Interviewer: How does a small helical protein grip a row of strands where valines and leucines lie among charged and polar side chains? That is the problem posed by this site on cell shape determination protein CcmA, from Campylobacterales.

The target sequence is: MGIFSNGNQSHQNTRSDSSTTIITAGTEIRGDIKLSCNLYIDGYFEGNIVSEQEINIGKEGKIKGEIVALRVIVQGLAEGSINANRVDIKPDGKVTGSVISEEFVIEAKGIFEGNSLVKRPEEDTIKNNTSKIKKEEKEKNTSDTQIDKVL

The starting minibinder is: SNMSAEEVFREIERVYRELMEILSERDKEFVRRIYAMAREKRKNRRFLRPILRFLRRRLRKAQQ

Modelled complex:
């Protein structure tokens, strides 16, 4: 019974994959930012910004310019253009300009003024058709499959 | 159409080359950084898609 105490029971498999750069209110930046992590911003940024992950514009935050990310969440203000897979405008958030995304959600009291182009990911419709071909292979006894879950 | 990451990246390269022919030097620096980022992550189709959309939009604006 004695080794329990050292398990660091905090689950050692935790990964720090949610690193976040935080820009607090009162900060003003002009220029270009490239991030490999999430961004949470309550300050002001003007220019071009790209993140490999998520950009969250907090209630005090404002970005003016071009934004590229996997997901953009707007609680404050964004002016210019957003290119992301998903964009969420939260209550009281405002986007002015253009949004090009695969998903675009505006919550109650969110404001969008401008143009939006929502593009579905080039979906796996063709892949689904190809997958039906694989059904034969699943034959190895499995009848169930359906392939419905095949990607 | 269902583009693989490799196909998306090749489109990024094509648009990048066109942009570099017509953008001012001041505007080229950010586009070079985005292209370098896309090269590093060229197997990540989810990340490459918004990059491609951004570059295509920038190319359309530059051709106006």
């Amino acid at each position: 019974m004695g080794i329990f105490s050292n398990g660091n029971q905090s689950h050692q498999n935790t990964r720090s994959d949610s690193s976040t750069t935080i820009i607090t209110a009162g900060t003003e930046i002009r220029g270009d930012i490239k991030l490999s992590c999430n961004l949470y911003i309550d300050g002001y940024f003007e220019g071009n910004i790209v993140s490999e992950q998520e950009i969250n514009i907090g209630k005090e935050g404002k970005i003016k310019g071009e934004i590229v990310a996997l997901r953009v969440i707007v609680q404050g203000l964004a002016e210019g253009s957003i290119n992301a897979n998903r964009v969420d405008i939260k209550p009281d958030g405002k986007v002015t300009g253009s949004v090009i995304s695969e998903e675009f959600v505006i919550e109650a009291k969110g404001i969008f003024e401008g143009n939006s182009l929502v593009k579905r990911p080039e979906e796996d419709t063709i892949k689904n058709n190809t997958s039906k071909i694989k059904k034969e292979e699943k034959e190895k006894n499995t009848s169930d499959t359906q392939i419905d879950k095949v990607l | 159409s269902n583009m693989s990451a490799e196909e998306v990246f090749r489109e990024i390269e094509r648009v990048y080359r066109e942009l570099m022919e017509i953008l001012s030097e001041r505007d080229k620096e950010f586009v070079r950084r985005i292209y370098a980022m896309a090269r590093e992550k060229r197997k990540n189709r989810r990340f490459l898609r918004p990059i491609l959309r951004f570059l295509r939009r920038r190319l359309r604006k530059a051709q106006q």

Designer: The structures are computed, not measured, as is every verdict on whether a mutation helps, hurts or leaves binding alone. Each variant is compared with the parent, the best design so far. Mutations are always in the binder.

Interviewer: Binder R33, in helix 2, has no stable contact with the target. What does R33L do?

Designer: It is strongly favored by the calculation and becomes the parent. Leucine lies against target K34, and binder I34 gains target V68. Leucine probably suits the lysine's hydrocarbon stem better than another positive side chain does.

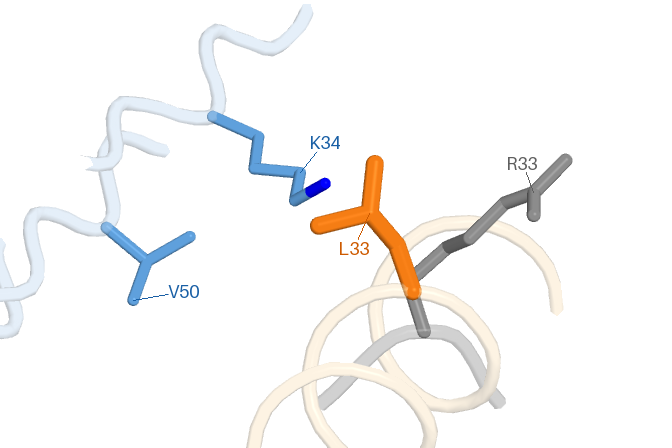
R33L beside target K34 and V50, with the old side chain gray, the new orange and target residues blue. Throughout, dashed lines are the polar contacts of just the one model drawn; the discussion ignores those that don't recur across predictions.

Interviewer: And S1R+M37W+F47K+R57N? S1 is free, M37 touches target K34, V50 and E52, F47 covers target V50 through E52 and L70, and R57 meets target S81 and I100.

Designer: This scores far below the parent, with no reliable placement. Charging or crowding a nonpolar patch could be responsible.

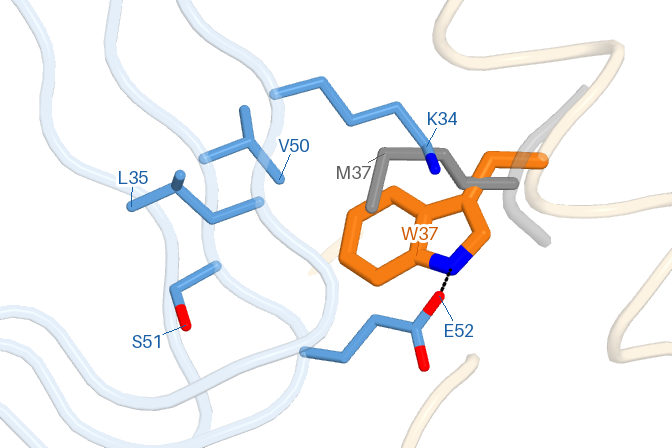
M37W near target K34, V50 and E52.

Interviewer: R53, in helix 3, rests on target I100 and pairs with target E102. What about reversing its charge with R53D?

Designer: The score is essentially level, so the parent stays. Aspartate keeps I100 and pairs with target K119 instead; either charge can apparently find a partner.

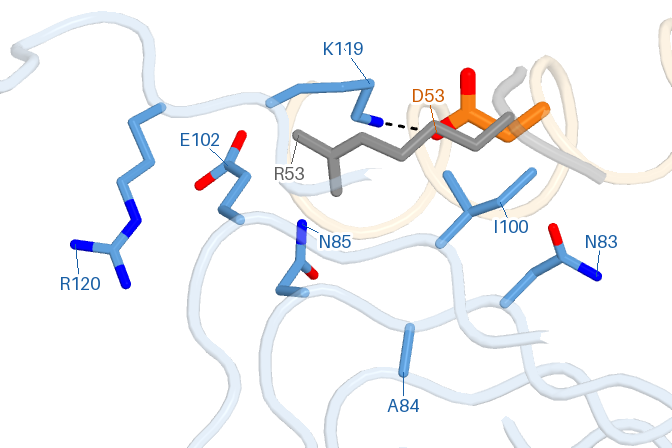
R53D with target I100, E102 and K119.

Interviewer: P50 sits against target A84 and N85. How does P50T fare?

Designer: It is disfavored by the calculation. Threonine hydrogen-bonds to the N85 backbone, but binder R46 loses its bond to that residue, possibly a poor exchange.

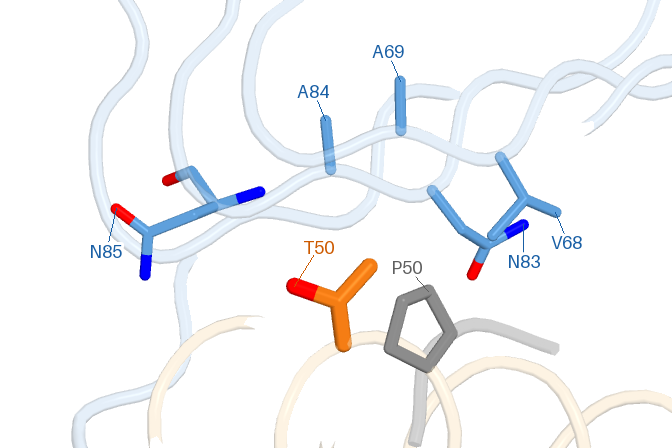
P50T beside target A84 and N85.

Interviewer: What about Q63L, at a helix 3 position with no lasting target contact?

Designer: It scores above the parent and is kept. Leucine makes no lasting contact either, so the interface does not explain the gain.

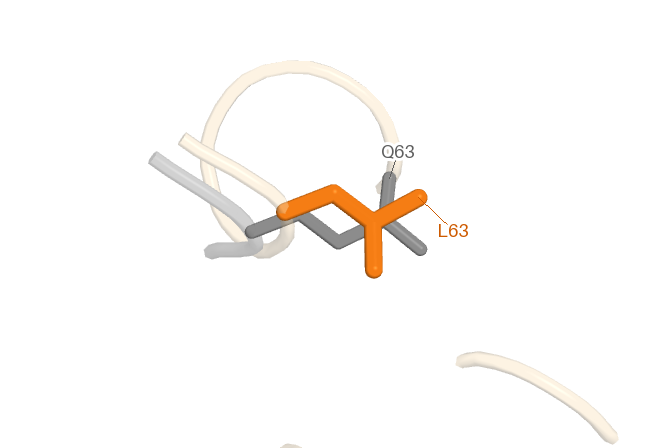
Q63L, with no target residue close enough to draw.

Interviewer: Next is F47L+F54Y+R58K. F47 covers target V50 through E52 and L70, F54 touches target E66, V68 and N83, and R58 grazes target N48 and E66.

Designer: The variant is predicted to bind more tightly and becomes the parent. L47 retains E52 and L70, while E66 gains a hydrogen bond from Y54 and a salt bridge from K58. Satisfying that carboxylate may help, though no single mutation can be credited.

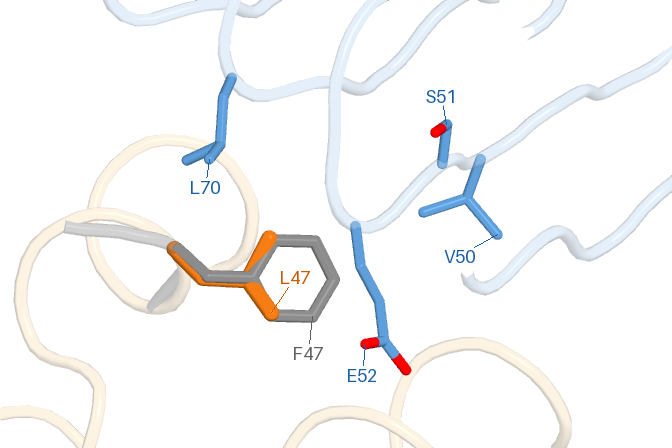
F47L near target V50, E52 and L70.

Interviewer: And R46H+R57Q+K58N? R46 has a backbone hydrogen bond with target N85, R57 bonds to target S98, and K58 pairs with target E66.

Designer: It is inferior by the score. H46 keeps the backbone bond and Q57 adds contacts, but N58 offers E66 only a hydrogen bond. The lost charge pairing may be the cost.

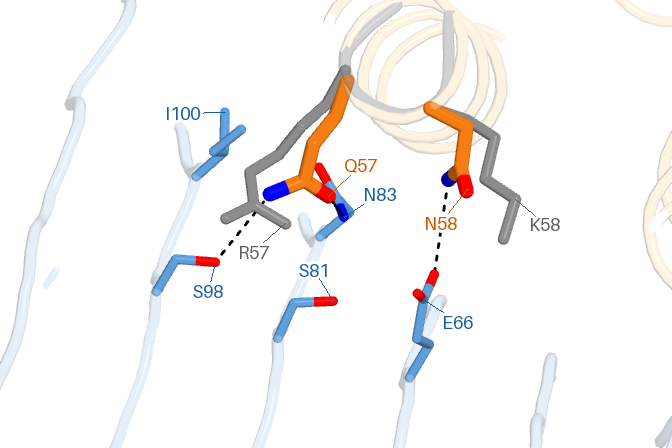
R57Q+K58N near target E66, N83 and S98, with the old binder overlaid on the new pose.

Interviewer: Consider K41N+L47Y+R49Q+I51L. K41 and R49 pair with target E52 and E102 respectively, L47 touches target E52 and L70, and I51 brushes target V68.

Designer: That is computed to be highly unfavorable. The binder shifts, Y47 merely skims target N83, and the other three make no stable contact. Losing both salt bridges while enlarging residue 47 plausibly unseats it.

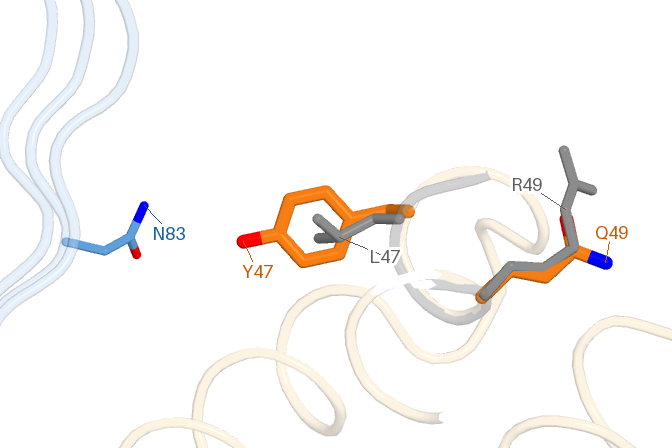
L47Y+R49Q with target N83, the old binder overlaid on the new pose.

Interviewer: What of N2E+E21R+E40K+R57M? N2 touches target E122, E21 is off the interface, E40 lies near target E52, and R57 bonds to target S98.

Designer: It is superior by the score, and all four carry forward. E2 meets target P121, though close to the like-charged E122; M57 meets target S81; R21 and K40 have no steady partners. Binder E11 and R53 gain target I126 and D124, respectively. Relieving repulsion at E52 may contribute.

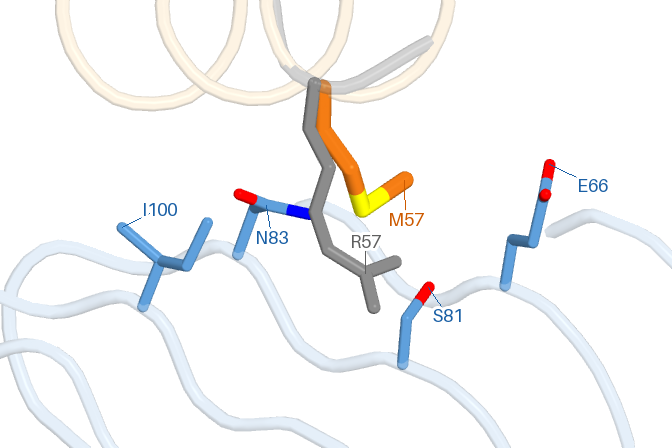
R57M near target S81 and I100, with the old binder overlaid on the new pose.

Interviewer: How about E2R+L33N+K41Y+Y54V? In order, the old residues engage target P121, K34, E52, and the E66, V68 and N83 cluster.

Designer: The calculation strongly disfavors it, and no dependable pose emerges. It probably gives up too much packing and polar pairing at once.

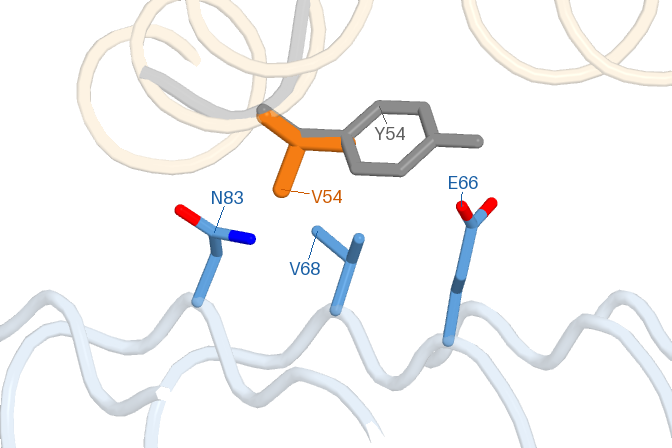
Y54V overlaid on the parent's pose, near target E66, V68 and N83.

Interviewer: And R49S+Y54H+R60M? R49 meets target E102 and P121, Y54 bonds to target E66, and R60 just reaches target I100.

Designer: It scores below the parent. S49 bonds to target E122, H54 keeps its packing without the hydrogen bond, and M60 is free. New backbone bonds near the binder's N-terminus seemingly cannot repay the losses at E102 and E66.

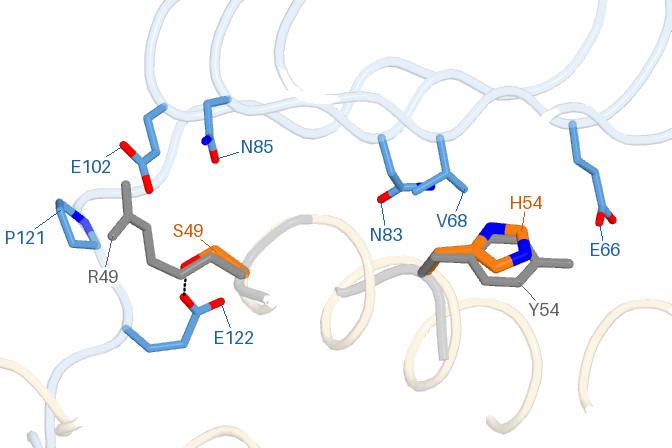
Y54H+R49S with target E66, V68, E102 and E122.

Interviewer: What does M37W do alone, where methionine lies across target K34, V50 and E52?

Designer: It is predicted to bind much more weakly. Tryptophan adds target S51 and a hydrogen bond to E52, yet binder K41 no longer lies against E52. The rigid ring may crowd a spot that flexible methionine fits.

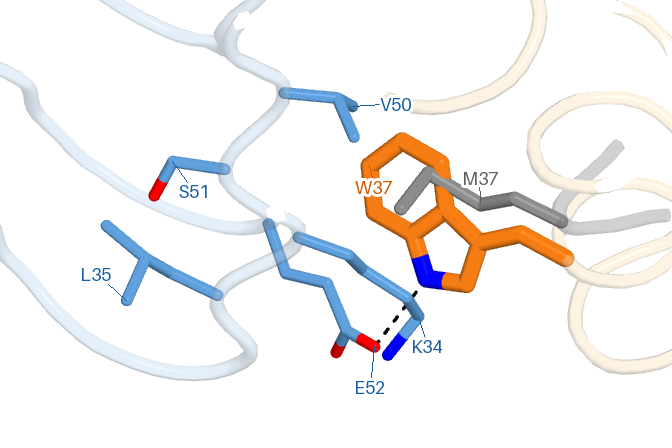
M37W among target K34, V50, S51 and E52.

Interviewer: Binder I34 touches target V50 and V68. What about I34V?

Designer: It roughly ties, leaving the parent unchanged. Valine keeps only V50, suggesting that this residue's reach to V68 is dispensable.

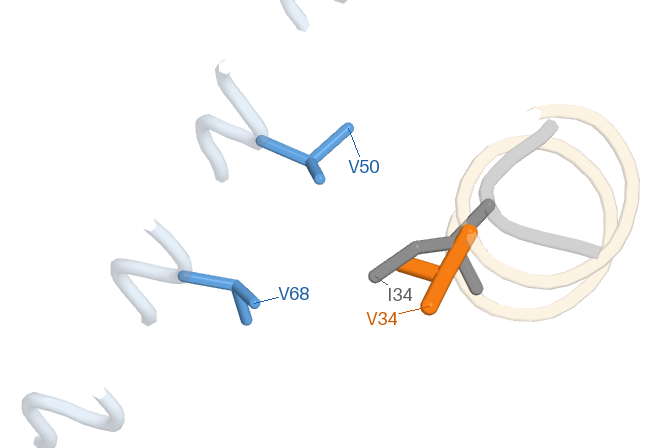
I34V beside target V50 and V68.

Interviewer: Y54 bonds to target E66 and covers target V68 and N83. And Y54R?

Designer: It is far inferior by the score. Arginine keeps those neighbors and forms a salt bridge with E66, so the position seems to need an aromatic ring more than a complementary charge.

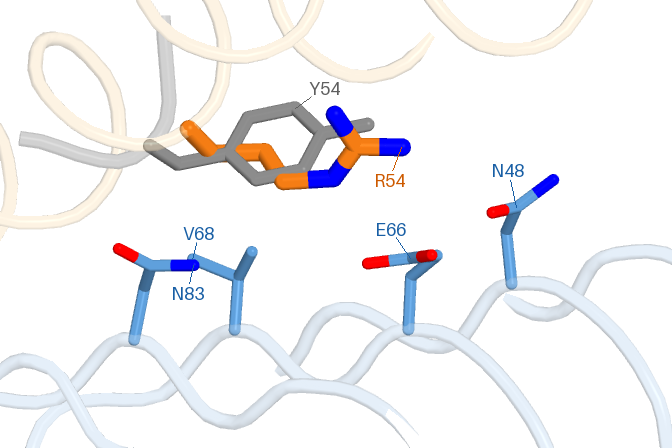
Y54R with target E66, V68 and N83.

Interviewer: Take F30Q+M37A+R46W+Y54I. F30 spans target D32, N48, I49 and V50; the others include contacts with target V50, N85 and E66, respectively.

Designer: It scores far below the parent and cannot be placed with confidence. Removing two rings and the methionine likely strips the central packing.

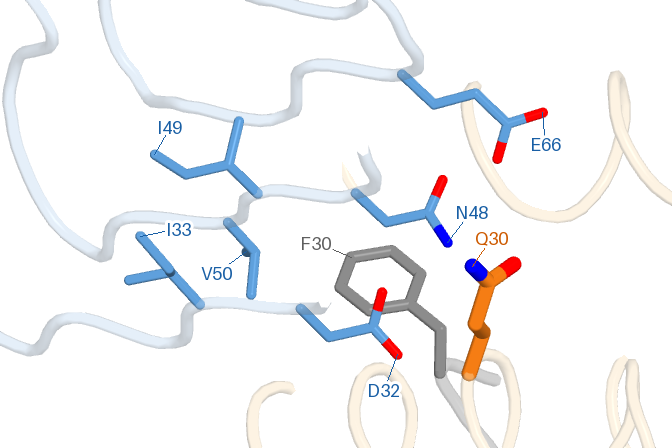
F30Q overlaid on the parent's pose, near target D32, N48 and V50.

Interviewer: And S1N+E2H+F30I+Y54T? S1 grazes target E122, E2 touches target P121, and the rings sit by target V50 and E66.

Designer: This is computed to be very unfavorable, and its pose is uncertain. Ring loss is again a suspect, though not isolated here.

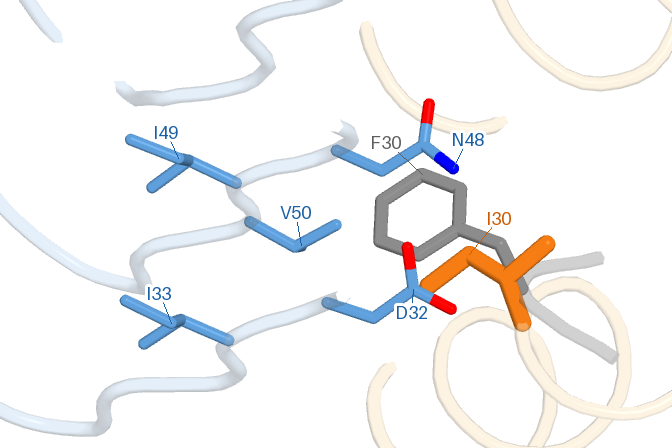
F30I near target D32, N48 and V50.

Interviewer: What about F30L alone, replacing the ring over target D32, N48, I49 and V50?

Designer: Predicted binding is much weaker. Leucine reaches only D32 and N48, and binder L33 loses target K34. Being nonpolar is apparently insufficient without the ring's breadth.

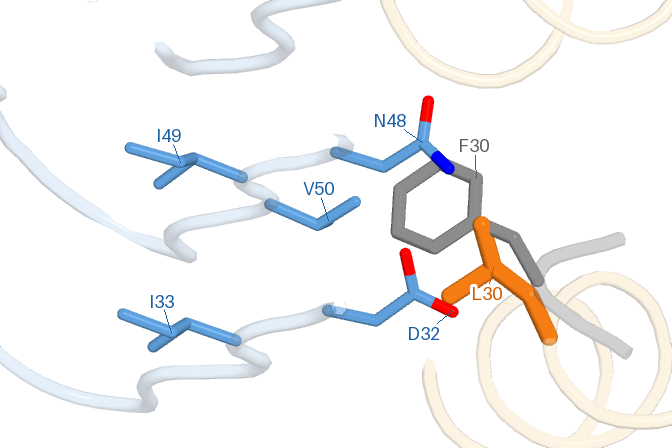
F30L with target D32, N48, I49 and V50.

Interviewer: And F30Y, against those same target residues?

Designer: It is disfavored by the calculation, though less severely. Tyrosine keeps all but I49; its hydroxyl may alter how the ring sits.

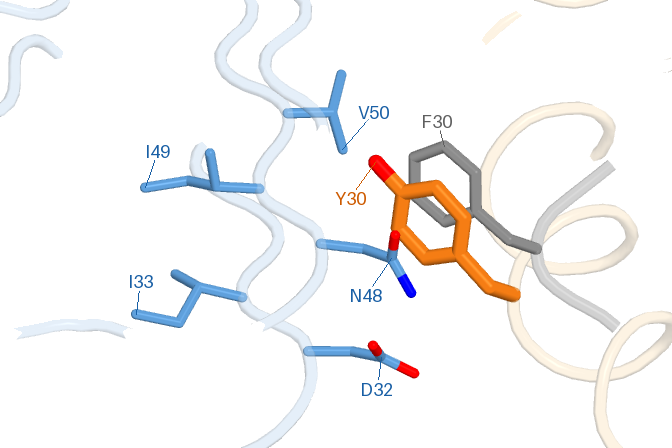
F30Y with target D32, N48, I49 and V50.

Interviewer: How does F30L+L33W+R53K fare? F30 covers that patch, binder L33 touches target K34, and R53 engages target I100, E102, K119 and D124.

Designer: It scores far below the parent. The binder shifts: W33 spreads over target D32, I33 and K34, but L30 keeps only target N48 and K53 only I100. F30L, damaging alone, could explain much of this.

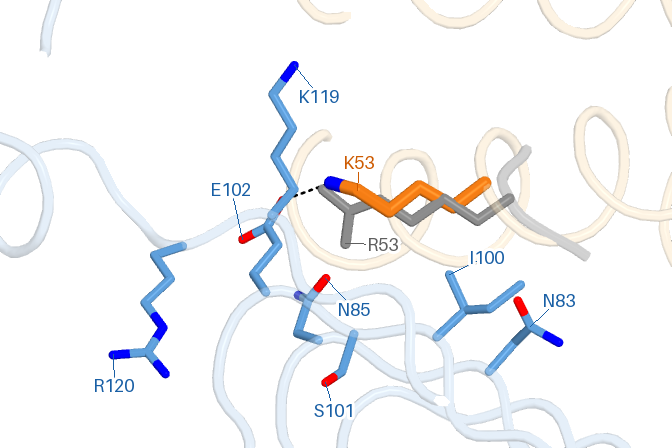
R53K near target I100, E102 and K119.

Interviewer: Which design is best overall?

Designer: The one carrying N2E+E21R+R33L+E40K+F47L+F54Y+R57M+R58K+Q63L, which scores far above the start and has a confidently predicted interface.

Its sequence is: SEMSAEEVFREIERVYRELMRILSERDKEFVRLIYAMARKKRKNRRLLRPILRYLRMKLRKALQ

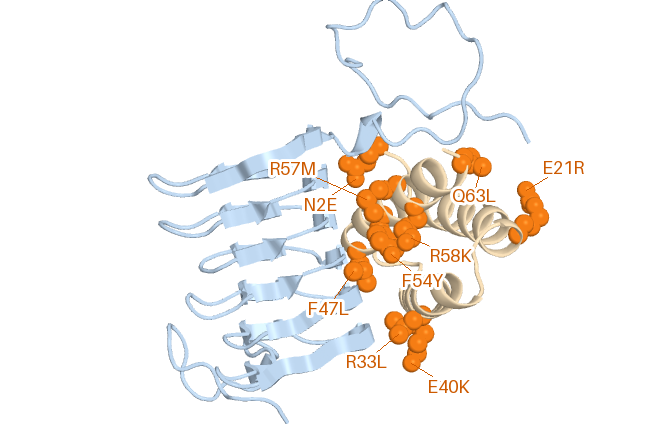
The final complex, with the target pale blue, the binder pale orange and side chains that differ from the start as orange spheres.

Interviewer: So what does this target want from a binder?

Designer: The predictions favor closely fitted packing around target V50 and V68: on the binder, phenylalanine at 30, leucine at 33, isoleucine or valine at 34, methionine at 37 and a tyrosine or phenylalanine ring at 54, with proline preferred to threonine at 50. Around that center, binder K41, R49 and K58 answer target E52, E102 and E66, though their value is inferred only from combined mutations. Binder position 53 tolerates either charge.

They argue against replacing the rings at 30 and 54 with nonaromatic side chains, or putting tryptophan at 37. In these models, an added hydrogen bond or salt bridge does not make up for a side chain of unsuitable shape.